Designing a minibinder against Ycf3

The target is Ycf3, a photosystem I assembly protein from Nostoc punctiforme. The site is a largely hydrophobic patch on its N-terminal helices, bordered by more polar helix and loop residues.

Target sequence: MPRTQKNDNFVDKSFTVMADIILKILPTNKKAKEAFVYYRDGMSAQAEGEYAEALEYYEEALTLEEDTNDRGYILYNMGLIYASNGDHNKALELYHQAIELNPRLPQALNNIAVIYHYQGEKEKEAGDNEAGEALFDQAADYWIRAIRMAPNNYIEAQNWLKTTGRSQIDVFF

Starting binder, 83 residues: SRIRRRAEAAGLDLEEAEEYVAGASDEELEEMIAAFRRELDYWDTVPEEERKSSPPLLQQIYAAGDVVLELAEEELARRRRRR

Modelled complex:
């Protein structure tokens, strides 16, 4: 779990002290250090529920961050904020951008799957079983990809894949 | 040495880390040790696969923090023996 998903204020203070000292010693360039500081501040604001402030910090981090993998993490965190506000379409847009830049980001794959699964349940409740099953198939595809990267995680998704007959994974055994 | 290999794996210049620690006051070392220990204890609770999936610079900060914590504890212990 990314740190900001724990919402732990005491951890934020200790992390700030450690990160500040380590960043002084590491040979990482100034621009990369500055991008990380904005990313850290965005995570801290997000953990406190200050979502508008968090998005502002993440946008500053994106202006400075040049590494595509690290930009992927920033976009993923922004997607979490929109998902927590119920804006699933914006969250999906950001998660897809995140995995495009960082294809090894199982957290984003999982959260895409969670949204498709939720939408599939809503379609079935509305009486459209065919649309619901299609959305479940999409959720399964993203979950299988996430589980391949992190096979000891996503246990509930693994169980759901088995109980719905969508399991194609022998990597677990 | 083992600590040198760990510093290299973290991208940390061991000599610069040792200089930073040596230049800190006893009070600064104590505060540093407390903060680093708290964060590294937290990091140990994070599942390995989540750690591997986190940003590379975040992983590097924790790996370097582990080395610097050891250096700080050794330095403070050394100072206390000289008293």
């Amino acid at each position: 779990m990314p740190r900001t998903q724990k919402n732990d204020n005491f951890v934020d203070k200790s992390f700030t002290v450690m990160a500040d000292i380590i960043l002084k010693i590491l040979p990482t360039n100034k621009k990369a250090k500055e991008a990380f500081v904005y990313y850290r501040d965005g995570m801290s604001a997000q953990a406190e529920g200050e979502y508008a402030e968090a998005l502002e910090y993440y946008e500053e981090a994106l202006t400075l961050e040049e590494d595509t993998n690290d930009r992927g993490y920033i976009l993923y965190n922004m997607g979490l904020i929109y998902a927590s506000n119920g804006d699933h379409n914006k969250a999906l847009e950001l998660y897809h951008q995140a995995i495009e830049l960082n294809p090894r980001l199982p957290q984003a794959l999982n959260n895409i799957a969670v949204i498709y699964h939720y939408q599939g349940e809503k379609e079935k409740e509305a009486g459209d079983n065919e649309a619901g099953e299609a959305l479940f198939d999409q959720a399964a595809d993203y979950w299988i990809r996430a589980i391949r990267m992190a096979p000891n995680n996503y246990i509930e998704a693994q169980n759901w894949l088995k109980t719905t007959g969508r399991s194609q994974i022998d990597v677990f055994f | 040495s083992r600590i040198r290999r760990r510093a290299e794996a973290a991208g940390l210049d061991l000599e610069e880390a040792e200089e930073y620690v040596a230049g800190a006051s006893d009070e600064e070392l104590e505060e540093m040790i407390a903060a680093f220990r708290r964060e590294l204890d937290y990091w140990d609770t994070v599942p390995e696969e989540e750690r591997k999936s986190s940003p590379p610079l975040l992983q590097q900060i924790y790996a370097a923090g582990d080395v610097v914590l050891e250096l700080a504890e050794e330095e403070l212990a050394r100072r206390r023996r000289r008293r």

All structures and binding changes here come from computer prediction, and none was measured in the lab. Each variant is built on the best design so far, which I call the template.

1. Consider Ser54 to Val, in a binder loop whose backbone hydrogen-bonds to target Tyr73. Predicted binding is about the same, so the template stays. Valine keeps that bond and adds contact with target Met1. A backbone bond does not need the serine hydroxyl, which may explain the tolerance.

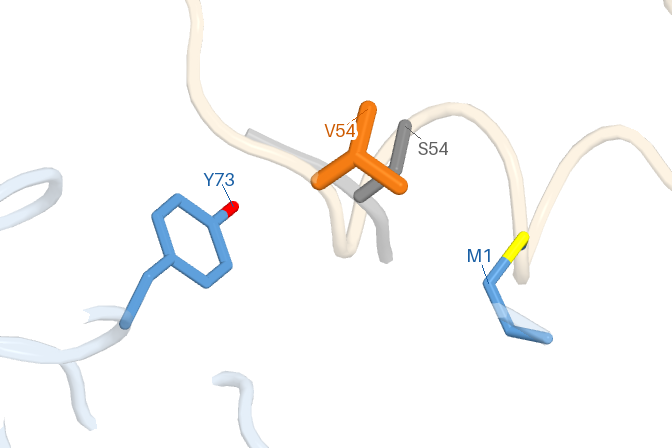
Ser54 to Val with target Met1 and Tyr73; close-ups show the old side chain in gray, the new one in orange and target residues in blue. Throughout, dashed lines are the polar contacts of just the one model drawn; a bond that most other predictions lack is treated as absent in the text.

2. The binder is altered by Pro56 to Ala, where the proline at the start of helix 5 only grazes target Asp70 and Tyr73. Its predicted grip tightens, and this becomes the template. Alanine hardly reaches Asp70, so its own contacts don't explain the gain. The binder may settle differently, since its Arg38 gains a salt bridge to target Asp12 and its Leu12 meets target Leu26.

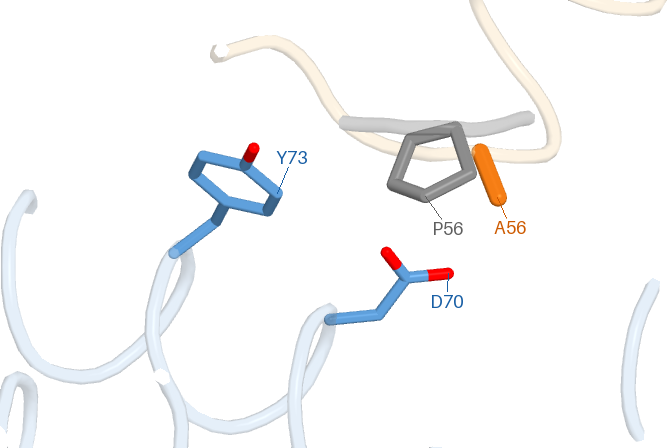
Pro56 to Ala with target Asp70 and Tyr73.

3. Met32 to Phe, Ser54 to Lys and Ile61 to Val change residues touching, respectively, target Ile21, Tyr73, and a pocket of Ala19, Ile22, Leu23 and Phe36. Placed in the template, they improve predicted binding greatly, and all are carried forward. Phe32 stays on Ile21, while Val61 loses Leu23. Lys54 lies against Tyr73, hydrogen-bonds to it and to target Asn9, and forms a salt bridge with target Asp8. The lysine is a plausible contributor, but this variant cannot separate the three.

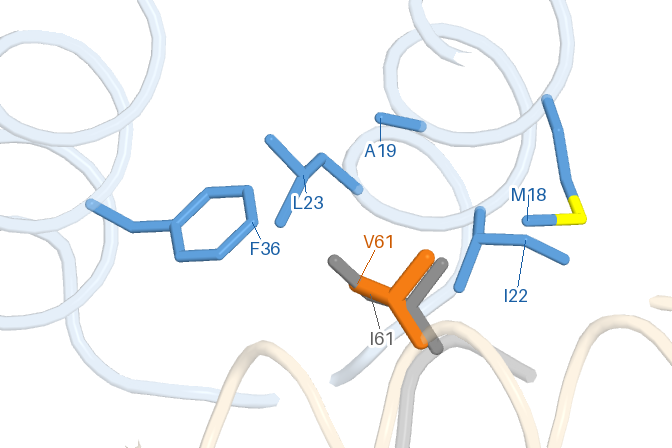
Ile61 to Val with target Ala19, Ile22, Leu23 and Phe36.

4. Tyr42 to Trp comes with Arg83 to Ser. The tyrosine rests on target Phe10 and hydrogen-bonds to the backbone of target Asp8, while the arginine has no lasting contact. The predicted effect is about nil, and neither is kept. Tryptophan loses the hydrogen bond but still covers Phe10, suggesting that an aromatic ring is enough here.

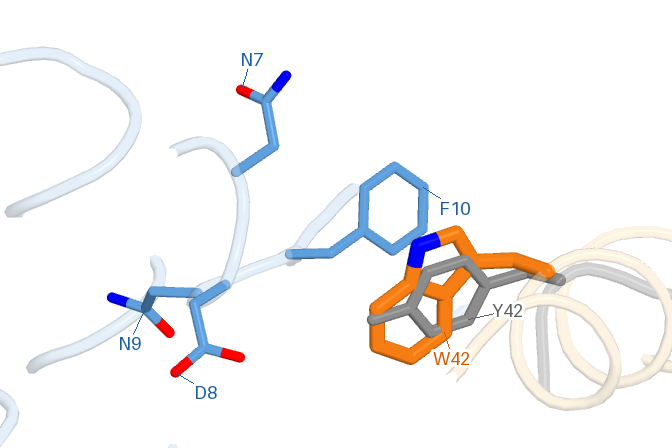
Tyr42 to Trp with target Asp8, Asn9 and Phe10.

5. Glu39 to Pro and Val61 to Ile come next. The glutamate lies on target Ser14, Phe15 and Met18, close to the like charge of Asp12, and the valine sits in the hydrophobic pocket. The modelled complex is slightly tighter, and this becomes the template. Pro39 gives up a hydrogen bond to the Phe15 backbone but adds target Phe10, while Ile61 regains target Leu23. Less repulsion, fuller packing or both could be responsible.

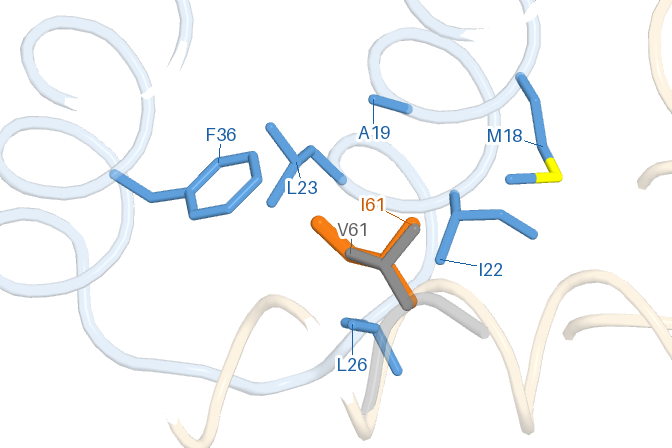
Val61 to Ile with target Ala19, Ile22, Leu23 and Phe36.

6. Consider Val68 to Tyr, at a helix 5 position touching target Ile22. It leaves predicted binding about where it was and is not adopted. The ring also reaches target Ile21, but binder Tyr20 loses target Ile21 and Ile25, so one contact seems to be traded for another.

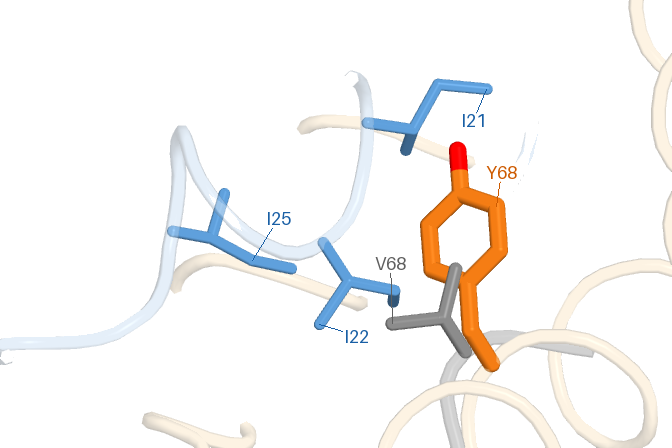
Val68 to Tyr with target Ile21, Ile22 and Ile25.

7. The binder is altered by Gly11 to Tyr, in a loop that brushes target Leu26 and Pro27. Its predicted grip holds steady, and the template stays. Tyrosine makes hardly more contact than glycine, so the extra bulk probably goes unused.

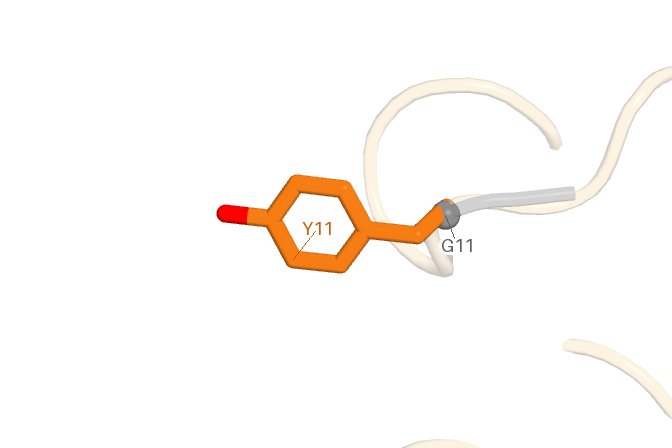
Gly11 to Tyr, with no target residue close enough to be drawn.

8. Pro39 to Thr, Tyr42 to Phe and Leu57 to Lys come together. The first two positions share target Phe10, and the leucine sits against target Leu23, Thr28 and Phe36. In the template they shift predicted binding unfavorably and are dropped. Thr39 hydrogen-bonds to the target backbone at Ser14 and Phe15, and Phe42 loses the bond to target Asp8. Lys57 forms a salt bridge with target Glu65 but leaves Leu23 and Thr28, possibly a poor exchange for hydrophobic packing.

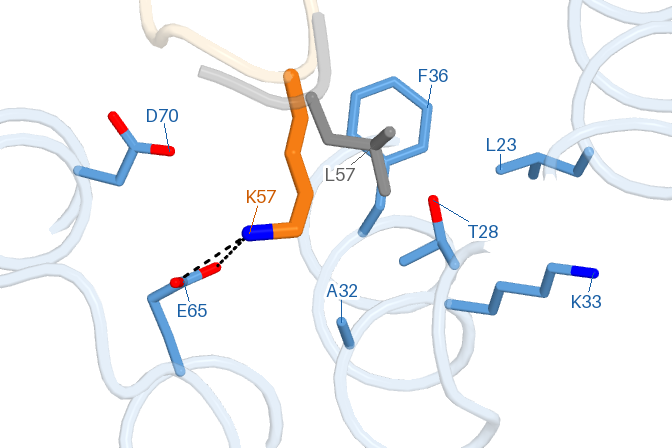
Leu57 to Lys with target Leu23, Thr28, Ala32, Phe36 and Glu65.

9. This variant combines Phe36 to Met, Leu57 to Phe and Gln60 to Ser. The binder's own Phe36 covers target Met18, Ile21 and Ile22, Leu57 sits by target Leu23, and Gln60 touches target Leu26. The predicted effect is strongly unfavorable, so the template stays. Met36 retains only Met18 and Ser60 has no stable contact, although Phe57 adds target Leu26 and Lys33. Lost packing is a likely cause, but the larger ring at 57 may also fit poorly.

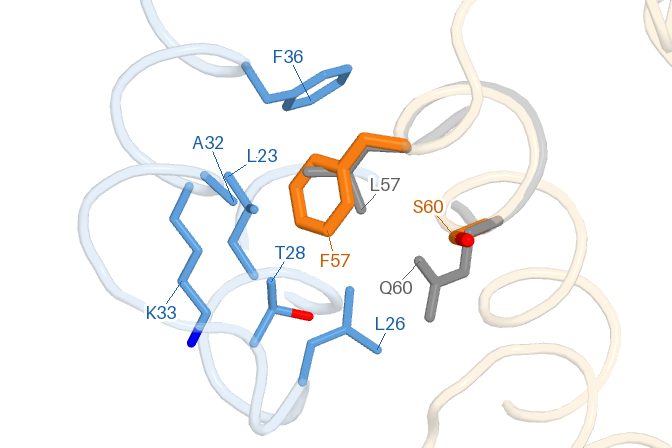
Leu57 to Phe and Gln60 to Ser with target Leu23, Leu26, Thr28, Lys33 and Phe36.

10. Lys54 to Asn and Ala56 to Arg replace a side chain lying against target Tyr73 and a residue whose backbone bonds to target Asp70. The complex is predicted to be looser, and the pair is dropped. Asn54 holds Tyr73 only through its backbone, and Arg56 merely grazes Asp70 despite their opposite charges. Either loss could matter.

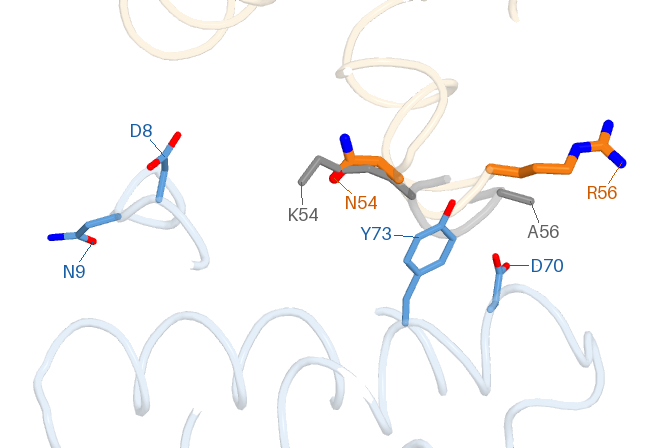
Lys54 to Asn and Ala56 to Arg with target Asp8, Asn9, Asp70 and Tyr73.

11. Consider Ala64 to Val, where helix 5 meets target Ile22. Computed binding hardly moves, and alanine stays. Valine touches the same residue, so the added methyl groups apparently find little more to bury.

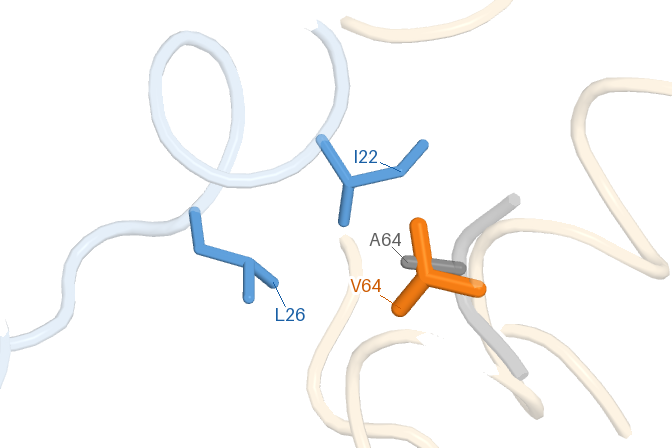
Ala64 to Val with target Ile22 and Leu26.

12. The binder is altered by Pro39 to Thr and Tyr42 to Phe, both at contacts with target Phe10, this time with Leu57 intact. Its predicted grip is about the same, and the template stays. Threonine's hydrogen bonds to the target backbone may offset its lost Phe10 contact, which Phe42 retains. Comparison with variant 8 points to Leu57 to Lys as the damaging mutation there.

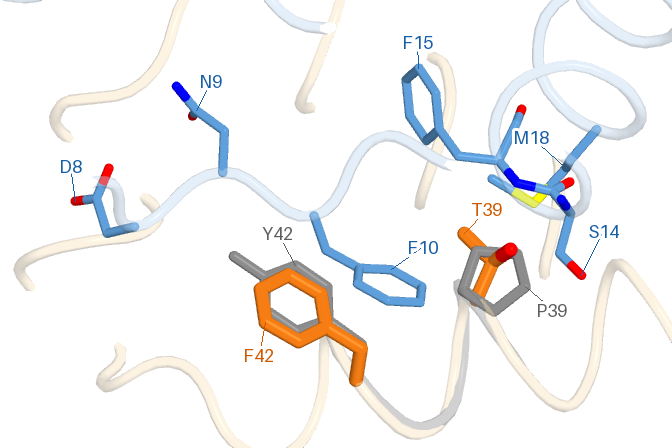
Pro39 to Thr and Tyr42 to Phe with target Asp8, Phe10, Ser14, Phe15 and Met18.

13. Phe32 to Met and Lys54 to Pro change residues resting on target Ile21 and Tyr73, respectively. Placed in the template, they weaken predicted binding and are not kept. Both new residues touch the same partners, but proline makes no hydrogen bond to Tyr73. Its short, rigid ring may suit this loop less well than lysine's long chain.

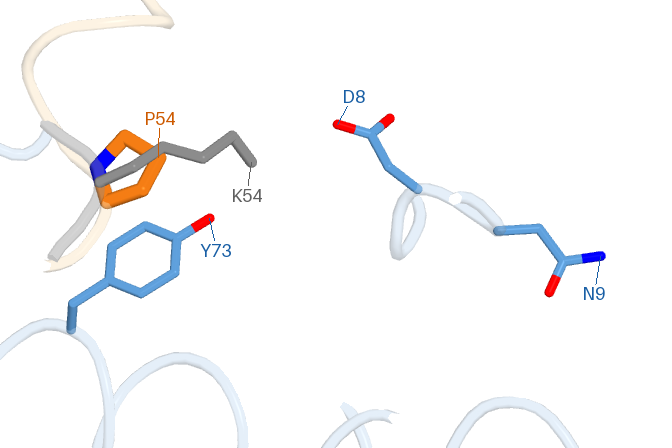
Lys54 to Pro with target Asp8, Asn9 and Tyr73.

14. Here Ser53 to Gly, Leu57 to Arg and Tyr62 to Leu are combined. On the target, the serine bonds to Gln107, the leucine contacts Leu23, Thr28 and Phe36, and the tyrosine covers Phe15 and Met18. The computed effect is strongly unfavorable, and all are dropped. Gly53 trades Gln107 for a backbone bond to target Tyr73, Arg57 bonds to Thr28 but loses Leu23, and Leu62 trades Phe15 for target Phe10. Charge at 57 echoes variant 8, though the lost ring and glycine's flexibility could add to the cost.

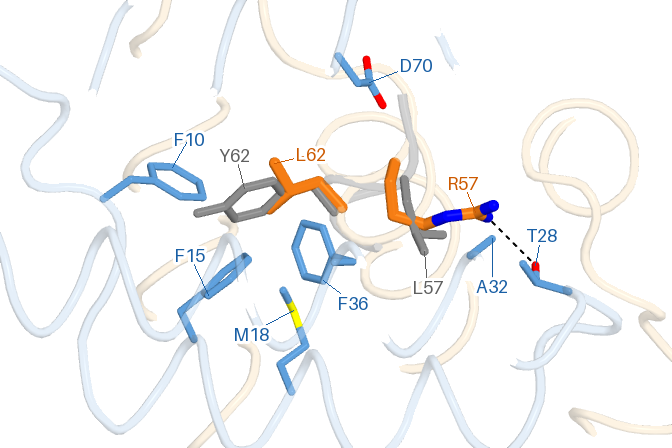
Leu57 to Arg and Tyr62 to Leu with target Phe10, Phe15, Met18, Thr28 and Phe36.

15. Phe32 to Met is now made alone, at the helix 3 contact with target Ile21. The modelled complex is about as tight as the template's, and phenylalanine stays. Methionine covers Ile21 too, which implicates Lys54 to Pro in variant 13 and suggests that Phe32 contributed little in variant 3.

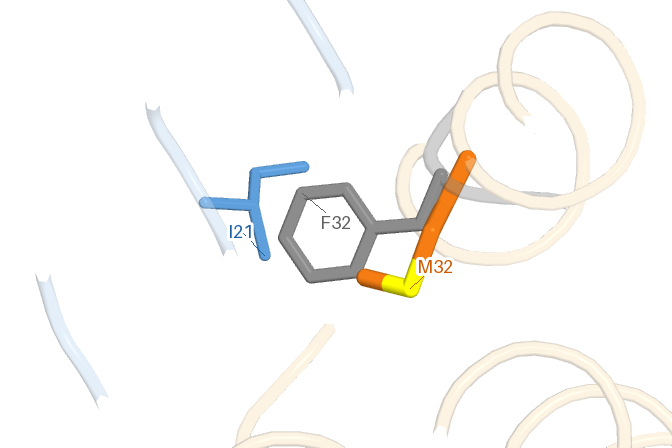
Phe32 to Met with target Ile21.

16. Consider Tyr42 to Phe with Lys54 to Ala, replacing residues that hydrogen-bond to target Asp8 and Tyr73, respectively. The pair worsens predicted binding and is dropped. Both bonds vanish, though packing against target Phe10 and Tyr73 remains. Since Phe42 is tolerated in variant 12, shortening residue 54 is the likelier cause.

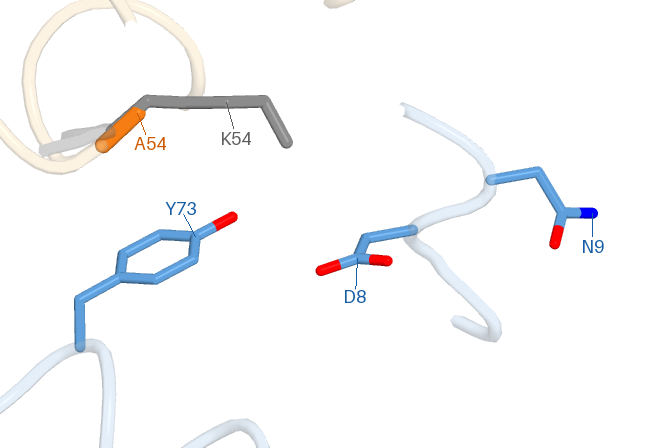
Lys54 to Ala with target Asp8, Asn9 and Tyr73.

17. The binder is altered by Arg38 to Met and Val46 to Lys. The arginine forms a salt bridge with target Asp12, while the valine has no consistent partner. The predicted grip loosens slightly, and the template stays. Met38 settles on target Phe10 and Lys46 only skims target Asp8, which probably falls short of replacing the salt bridge.

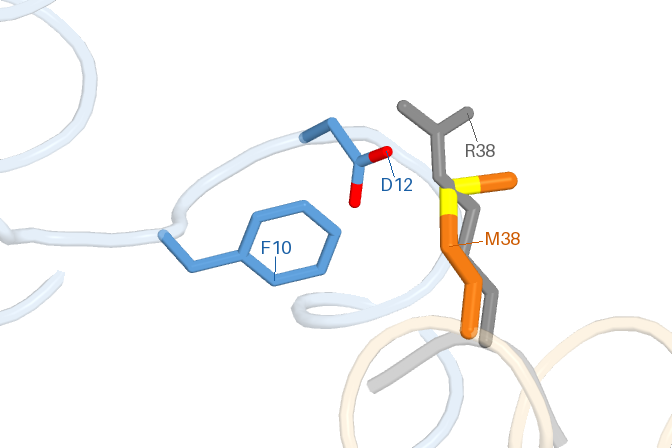
Arg38 to Met with target Phe10 and Asp12.

18. Lys54 to Met and Gln60 to Met change the contacts with target Tyr73 and Leu26, respectively. The complex is expected to be about as tight as before, so neither is adopted. Both methionines keep the packing, but the hydrogen bond to Tyr73 goes. Length may therefore matter more than charge at 54, unless Met60 is masking a loss.

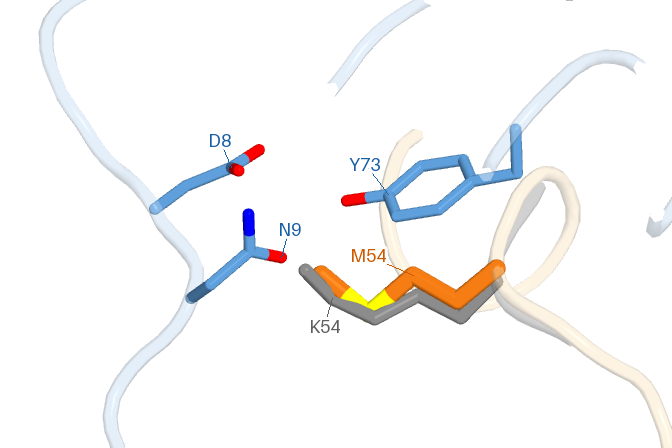
Lys54 to Met with target Asp8, Asn9 and Tyr73.

The best design overall is variant 5, which is predicted to bind far better than the start and has a confidently modelled interface. It carries Met32 to Phe, Glu39 to Pro, Ser54 to Lys and Pro56 to Ala.

Final sequence: SRIRRRAEAAGLDLEEAEEYVAGASDEELEEFIAAFRRPLDYWDTVPEEERKSKPALLQQIYAAGDVVLELAEEELARRRRRR

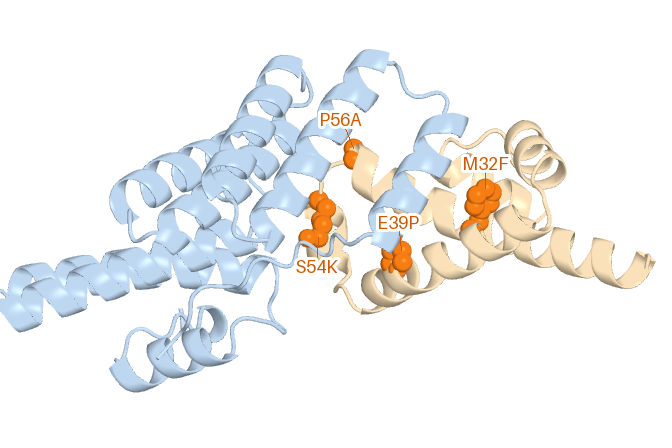
The final complex, with the target in pale blue, the binder in pale orange and side chains that differ from the start as orange spheres.

The predictions favor a binder with a continuous hydrophobic face. Binder Phe36, Leu57, Leu58, Ile61 and Tyr62 cover the target helix from Phe15 to Leu23, along with target Phe36. Leucine is the best-supported choice at 57, where positive charge is disfavored even when it finds a polar partner. The rings at binder positions 36 and 62 look worth keeping, although each was replaced only alongside other mutations.

Around that face, the predictions favor alanine over proline at binder position 56 and a long side chain, lysine or methionine, at 54 against target Tyr73. Variants that shorten the lysine to asparagine, proline or alanine all fare worse. Weaker evidence, from paired mutations, supports arginine at 38 and an uncharged residue at 39 near target Asp12. Binder position 42 accepts each aromatic tried and 32 accepts phenylalanine or methionine, while extra bulk at 11, 64 or 68 brings no predicted gain.